# Shaping a nanobody against a LytTR-type domain

The target is an HTH LytTR-type domain-containing protein from Bacteroidia. The site is a short strand, its flanking loops and a nearby helix leading into the C-terminal tail. All structures and binding outcomes here are a model's predictions, not laboratory measurements.

Target sequence: MSTYNIYVPTEKGKMKIDCSQILYIESSLQFTRITFVNNENLELLLTMSETEHLLFNQGFFRFNNKYLVNLKYVEVVFPSDASKVVLENGKEIFVNHNKKEELFESLRQVYDLQELA

Starting nanobody: QVQLVESGGGSVQAGGSLRLSCAASGNTSSLHTFGWFRQAPGKEREGVAALLTGVDRTYYADSVKGRFTVSLDNAKNTVYLQMNSLKPEDTALYYCAATNAYSFKNGLSESVYDYWGQGTQVTVSA

Predicted complex (target, then binder):
């Protein structure tokens, strides 16, 4: 996988981020926060939508208003109406039935797989 | 409601080959990942090989890469482990496991699997 860097505004200034080190992004009304694969985090002066745009076509999937996830770090998916996705660090994020097909299409692209159910 | 039955174990000299079979029966249409595990005497059970169905994606422990091959016969609901260039270190009780989960990176982790066979013994003499 090739390296892709983005430059993001933070309270401490503009920072260069290697996208391959991003595990997921979490957003609420008060913050947008990267959690890295080493479990450190960084708060951004960006909206989730702006962050998603910067990460376009880099293997990230928008689970809901709260989570944007690097699919590279998905280890396991337990299928159900609200499928459970487990990330490399053990974090669990649930995916509603209506996003299940879109999630699997994205996983096929990231893992270069022929078919998923 | 899913049953797994291993067969094909036995004794072989180092350098030999064996093929293990795992026949799945019951409600098998929801199974998406199959795994092979082994446990040597006095050691913890470890993942050996795994297969994510429908997409022919396979995973191997480093100790068996290039020597072992996992495959699936959909018509028979049977998973195989072809073991070549066997070493005395491969001596263990081998288990088949299955789950309805999709395992993309960690098919060698016991925690992913719901169903387990009783195991088949493989013994490799020097």
């Amino acid at each position: 996988m090739s390296t892709y860097n983005i430059y993001v505004p933070t309270e401490k200034g503009k920072m260069k981020i290697d996208c391959s080190q991003i595990l997921y992004i979490e957003s609420s009304l008060q913050f947008t926060r990267i959690t890295f694969v080493n479990n450190e985090n960084l708060e951004l002066l960006l909206t989730m939508s702006e962050t998603e745009h910067l990460l376009f076509n880099q293997g990230f999937f928008r689970f809901n208003n709260k989570y944007l996830v690097n699919l590279k770090y998905v280890e396991v998916v337990f299928p159900s109406d609200a499928s459970k996705v487990v990330l490399e660090n053990g974090k669990e994020i649930f995916v509603n039935h209506n996003k299940k097909e879109e999630l699997f299409e994205s996983l096929r692209q990231v893992y270069d797989l022929q078919e998923l159910a | 409601q899913v049953q797994l039955v291993e067969s094909g174990g036995g004794s072989v000299q180092a350098g030999g080959s064996l093929r293990l079979s795992c026949a799945a029966s019951g409600n098998t249409s929801s199974l998406h990942t199959f795994g092979w595990f082994r446990q040597a005497p006095g050691k913890e059970r470890e993942g050996v090989a795994a297969l994510l169905t429908g997409v022919d994606r396979t995973y191997y422990a480093d100790s068996v890469k290039g020597r072992f091959t996992v495959s699936l016969d959909n018509a028979k609901n049977t998973v195989y482990l072809q073991m070549n260039s066997l070493k005395p270190e491969d001596t263990a009780l081998y288990y088949c496991a299955a789950t309805n989960a999709y395992s993309f990176k960690n098919g060698l982790s016991e925690s992913v699997y719901d169903y387990w066979g009783q195991g088949t013994q493989v013994t490799v003499s020097a």

The starting nanobody is the first working design. Its CDR3 lies along the target strand, with Tyr102 and Phe104 making backbone hydrogen bonds to target Val77 and Glu75, respectively. Numbering is sequential along each chain, and both chains start with a Phe104.

## 1. G54R+V55L+A101L+F104L

In CDR2, Gly54 grazes target Glu115 and Val55 rests on target Leu113. In CDR3, Ala101 meets target Phe78, while Phe104 nestles among target Val74, Val77, Leu107, Tyr111, Leu113 and Leu116. What do an arginine and three leucines do?

The candidate ranks lower and is set aside. The pose shifts, and Arg54 forms a salt bridge with target Glu101, but Leu104 reaches only target Val74, Glu75 and Val77. Reduced hydrophobic packing may contribute, though no substitution is isolated.

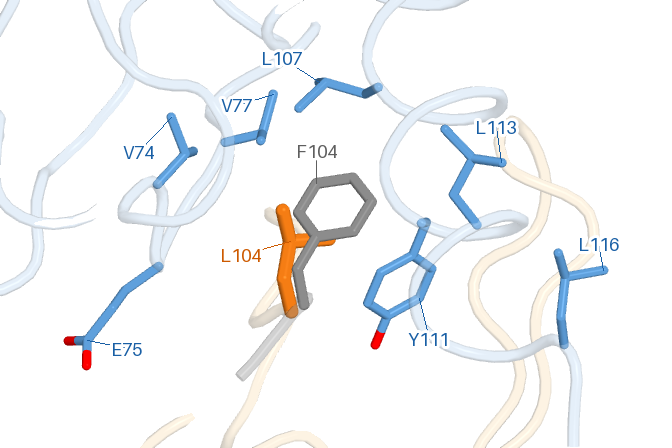
F104L, with the old side chain gray, the new one orange, and target residues including Val74, Val77 and Tyr111 blue. These views use one predicted model apiece and draw its polar contacts as dashes; the text follows the consensus of the predictions, so the two can differ.

## 2. Y102W+F104L+K105H

Binder Tyr102 lies against target Val77, Pro79, Phe104 and the tail. Binder Phe104 sits between strand, helix and tail, and Lys105 bonds to the target Lys72 backbone while touching Glu75 and Tyr111. How does this reworked CDR3 fare?

It is predicted to bind more tightly and becomes the working design. Trp102 and Leu104 preserve the backbone pairing, and His105 hydrogen-bonds to target Lys72, Val74, Glu75, Glu88 and Tyr111. The broad indole and histidine's polar ring plausibly suit their surroundings, but the credit belongs to the set.

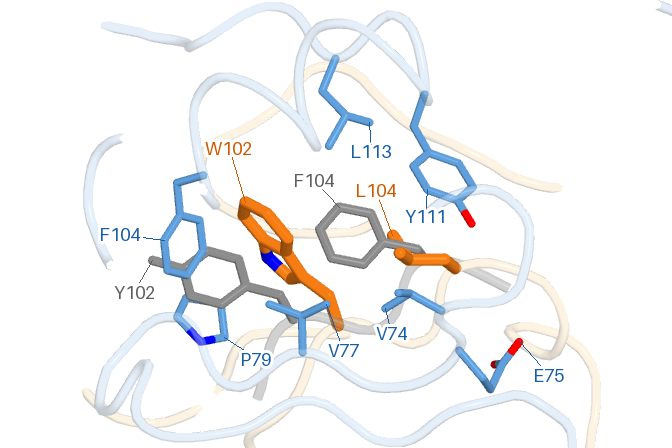
F104L and Y102W among target residues including Val77, Pro79, Phe104 and Tyr111.

## 3. S30N+G54D+R57Y+S103K

Ser30 in CDR1 brushes target Ser80. Gly54 and Arg57 in CDR2 bond to the backbone of target Leu116 and Tyr111, and Ser103 in CDR3 bonds to target Glu75. What follows from replacing all four?

The modelled interaction gets much weaker. Asn30 gains a bond to target Ser80, but Lys103 hardly reaches target Glu75, and binder His105 and Asn106 also lose bonds to it. Disrupting that polar network is a possible cause.

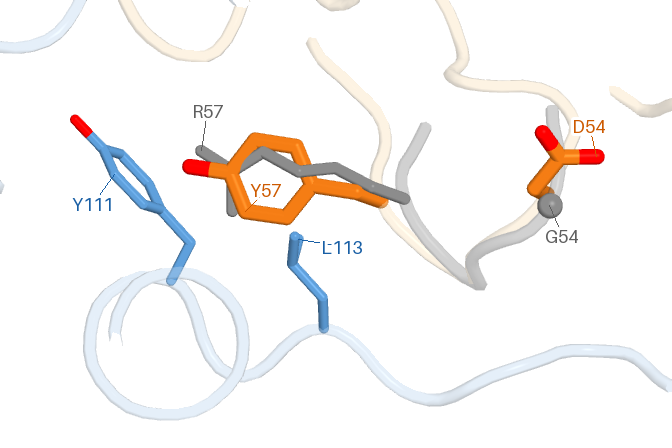
R57Y and G54D, with target Tyr111 and Leu113.

## 4. S103N

Binder Ser103 hydrogen-bonds to target Glu75. What happens with asparagine, also polar but larger?

Predicted binding is weaker, so serine stays. Asn103 only skims target Glu75 and Val76, and neighbouring Leu104 loses contact with target Val74. The cost probably comes from surrendering a bond with no packing in return.

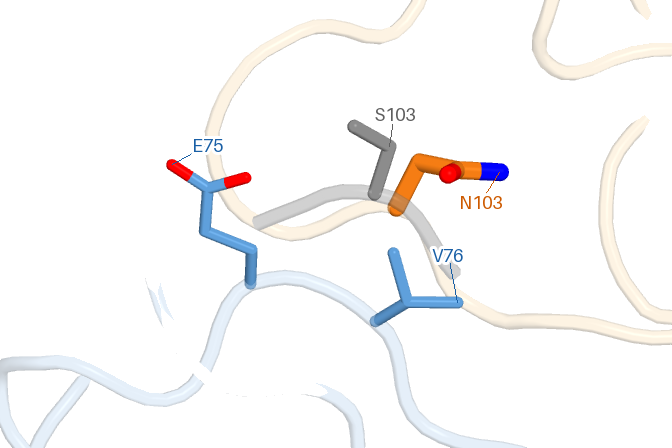
S103N beside target Glu75 and Val76.

## 5. R57I

Binder Arg57 bonds to the backbone of target Tyr111 and leans on target Leu113. How does a shorter, nonpolar side chain compare?

The substitution is predicted to destabilize the complex. Ile57 lies against target Tyr111 and Val55 moves to target Arg108, but CDR2 loses target Leu113 and its backbone bonds to Gln114 and Leu116. The new packing seems too little to repay releasing the tail.

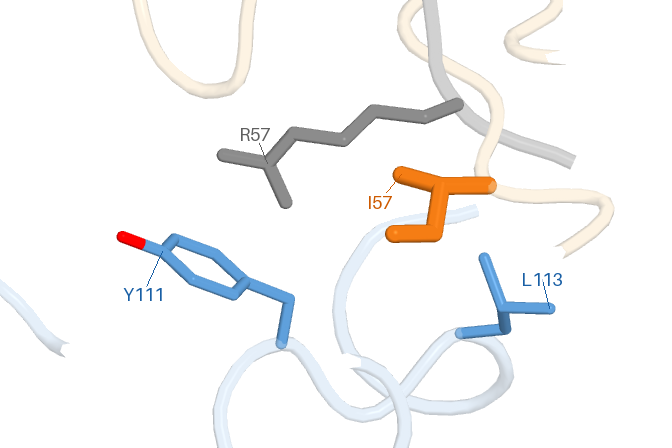
R57I beside target Tyr111 and Leu113.

## 6. H32F

His32 in CDR1 sits on target Pro79 and hydrogen-bonds to target Ser80. What comes of a ring without polar atoms?

This candidate ranks higher, and Phe32 is carried forward. It contacts both target residues, although the hydrogen bond is gone. Aromatic faces often stack well on proline, which may matter more here than a bond to serine.

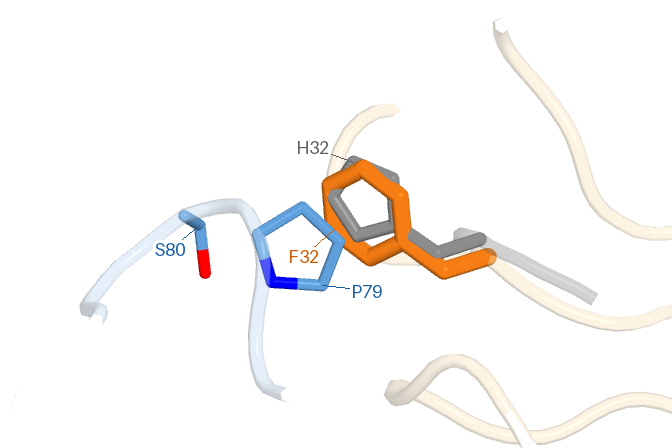
H32F beside target Pro79 and Ser80.

## 7. F32R+D56G+R57I+L104M

Binder Phe32 covers target Pro79 and Ser80, Asp56 bonds to target Gln114, Arg57 touches target Leu113, and Leu104 lies between the strand and target Tyr111. How does the complex respond to these four substitutions?

By the model, the candidate is far less likely to bind. It cannot be placed reliably on the target, so there are no new contacts to explain the result.

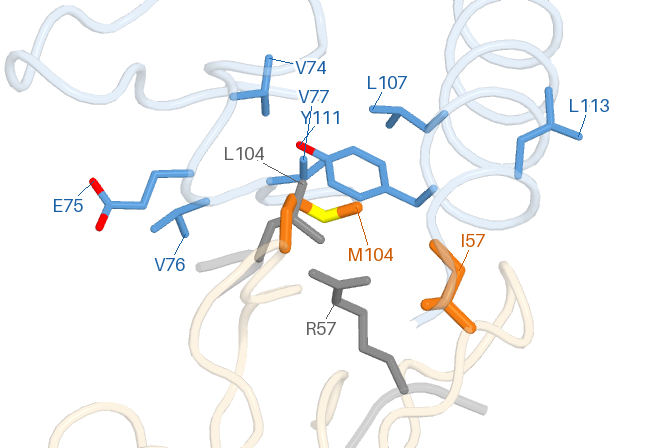
L104M and R57I, with target residues including Val74, Val77, Tyr111 and Leu113.

## 8. R57I

With Phe32 in place, binder Arg57 still rests on target Leu113. Does isoleucine behave differently in this background?

Again it is predicted to bind more weakly. Ile57 finds target Tyr111, while binder Gly54, Val55 and Asp56 lose their hold on the tail. The repeat supports the inference that this contact alone cannot replace them.

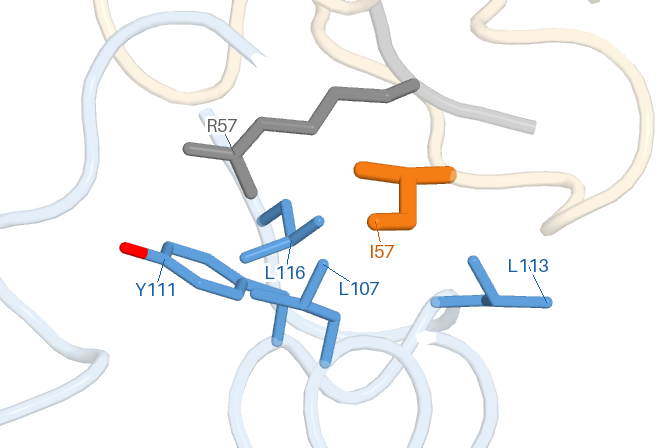
R57I, with target Leu107, Tyr111, Leu113 and Leu116.

## 9. V55L+R57I+S103Y+N106K

Binder Val55 and Arg57 both touch target Leu113, while Ser103 and Asn106 bond to target Glu75. What happens when both pairs change?

The modelled interaction gets stronger, and all four substitutions enter the working design. In a shifted pose, CDR2 trades the tail for the helix: Leu55 meets target Phe104 and Arg108, Ile57 meets target Tyr111, and the Gly54 backbone bonds to target Arg108. Tyr103 covers target Val76, while Lys106 only grazes Glu75.

New hydrophobic packing plausibly repays the lost bonds. A substitution that ranks lower alone can thus belong to a favorable set, although the contribution of R57I here is unknown.

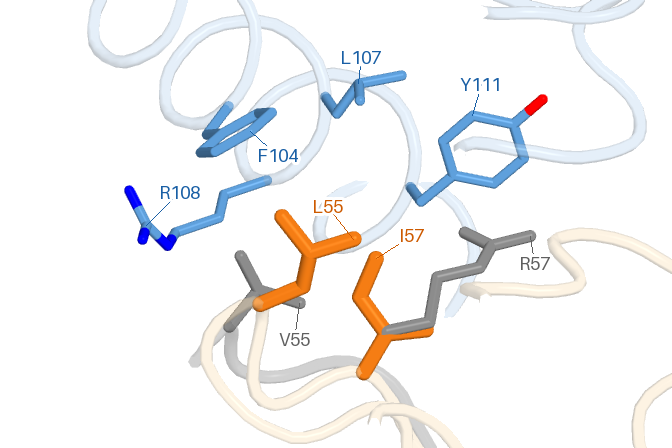
V55L and R57I, with the old binder laid onto the new pose, beside target Phe104, Leu107, Arg108 and Tyr111.

## 10. L55E

Binder Leu55 lies across target Phe104 and the positively charged Arg108. What does a negative charge do here?

The candidate ranks far lower. Glu55 does form a salt bridge with target Arg108, but it leaves target Phe104; Gly54 also loses its bond, and Ile57 its contact with target Tyr111. A carboxylate is costly to strip of water, and the charge pair apparently cannot replace nonpolar packing.

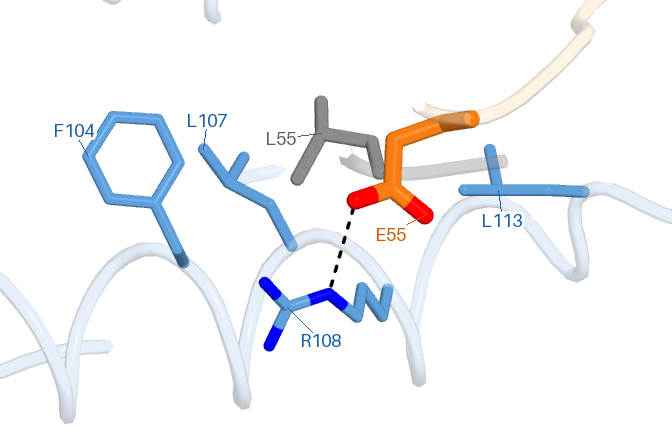
L55E, with target Phe104, Leu107, Arg108 and Leu113.

## 11. S109E

Ser109 in CDR3 has no lasting contact with the target. Does glutamate make a difference?

Predicted binding is essentially unchanged, and serine is kept. Glu109 makes no steady contact either, probably leaving its charge in solvent.

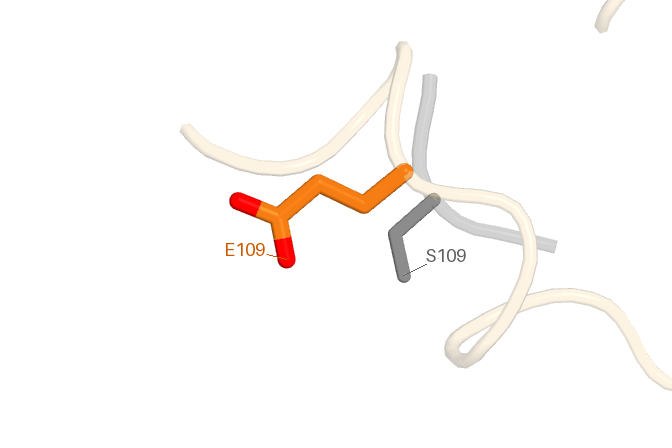
S109E, with no target residue close enough to be drawn.

## 12. L55W+N100M+W102M+K106Y

Binder Leu55 rests on the helix, and Trp102 spans target Val77, Pro79 and Phe104. Asn100 and Lys106 lightly touch target Phe78 and Glu75, respectively. How does this redistribution of bulk fare?

It is predicted to destabilize the complex greatly. Met102 keeps the backbone bond, but its packing shrinks to target Pro79. Trp55 meets target Leu107 and Arg108, and Tyr106 finds no steady partner. Neither position 55 nor 102 now covers target Phe104, which may explain part of the drop.

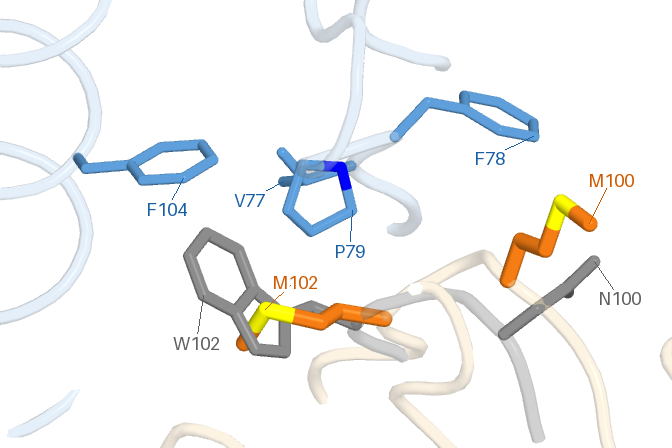
W102M and N100M, with target Val77, Phe78, Pro79 and Phe104.

## 13. G54K+L55I+Y59K+W102Y

Binder Gly54 bonds to target Arg108, Leu55 and Trp102 share target Phe104, and Tyr59 skims target Tyr111. What do two lysines and two conservative swaps bring?

This candidate is less likely to bind, by the model. Lys54 loses contact, but Ile55 touches target Phe104 and takes over the backbone bond to Arg108. Tyr102 keeps tryptophan's partners, so the contacts do not clearly explain the decline.

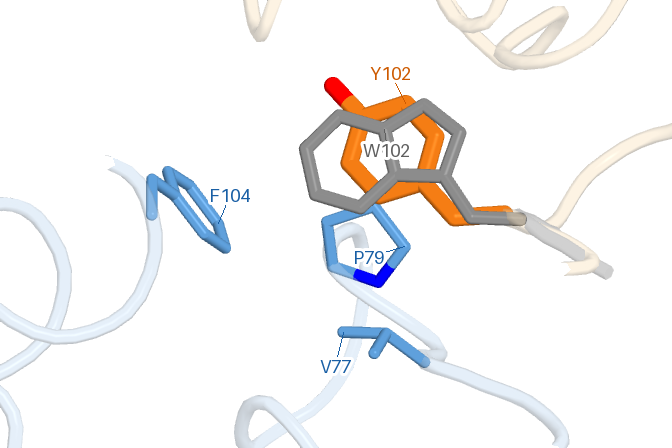
W102Y beside target Val77, Pro79 and Phe104.

## 14. A101V+G107A+E110P

Binder Ala101 touches target Phe78, while Gly107 and Glu110 in CDR3 have no steady target partner. What comes of more bulk and less flexibility?

The candidate ranks about level, and the working design stands. Val101 adds target Val76, Leu55 slips off target Arg108, and Ala107 and Pro110 remain unengaged. The changes may offset one another or simply matter little.

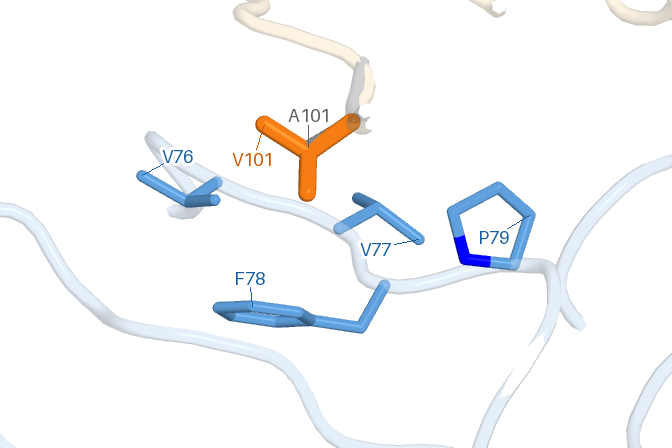
A101V beside target Val76, Val77, Phe78 and Pro79.

## 15. F32I+L55F+N100K

Binder Phe32 rests on target Pro79, Leu55 contacts target Phe104 and Arg108, and Asn100 brushes target Phe78. How does this trio of substitutions compare?

Predicted binding is much weaker. Ile32 still touches target Pro79, Lys100 grazes it, and Phe55 meets target Phe104 and Leu107. Losing the ring at 32, crowding at 55 or an unpaired charge at 100 could each contribute; the contacts do not settle it.

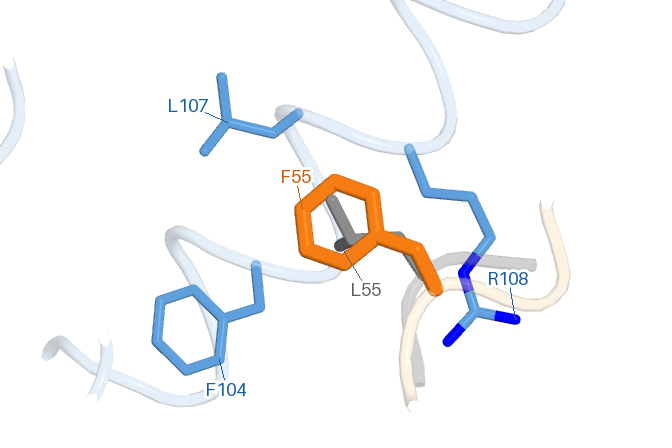
L55F beside target Phe104, Leu107 and Arg108.

## What this target wants from a binder

The best design is candidate 9, which carries H32F+V55L+R57I+Y102W+S103Y+F104L+K105H+N106K. It ranks far higher than the start, and its interface is predicted with confidence.

Final nanobody: QVQLVESGGGSVQAGGSLRLSCAASGNTSSLFTFGWFRQAPGKEREGVAALLTGLDITYYADSVKGRFTVSLDNAKNTVYLQMNSLKPEDTALYYCAATNAWYLHKGLSESVYDYWGQGTQVTVSA

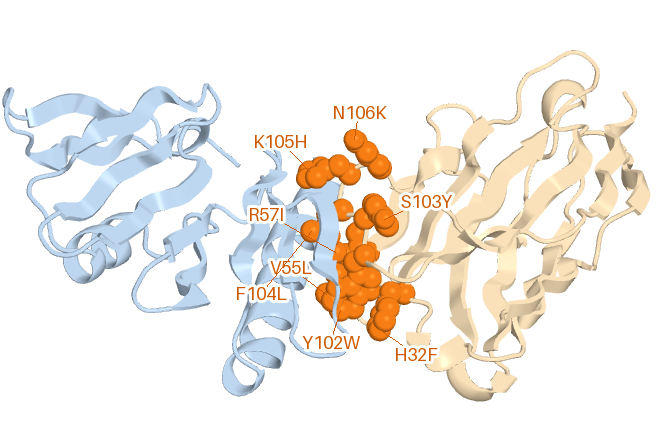
The whole final complex, with the target pale blue, the binder pale orange and side chains that differ from the start as orange spheres.

The predictions favor a CDR3 whose backbone pairs with target Glu75 and Val77, surrounded by hydrophobic packing. A large aromatic at binder position 102 spans target Val77, Pro79 and Phe104. Ala101 and Tyr103 cover target Phe78 and Val76, Leu104 fits against target Val74 and Tyr111, and His105 bonds to target Lys72, Val74 and Tyr111. The substitutions among these arrive in groups, so their individual worth is uncertain.

Outside CDR3, the predictions favor phenylalanine at 32 against target Pro79, and Gly54 with aliphatic residues at 55 and 57 against the helix. They disfavor an acid at 55, isoleucine at 57 on its own, and combinations that put an aromatic at 55. More broadly, they argue against giving up bonds to target Glu75 or the tail without enough new packing in exchange.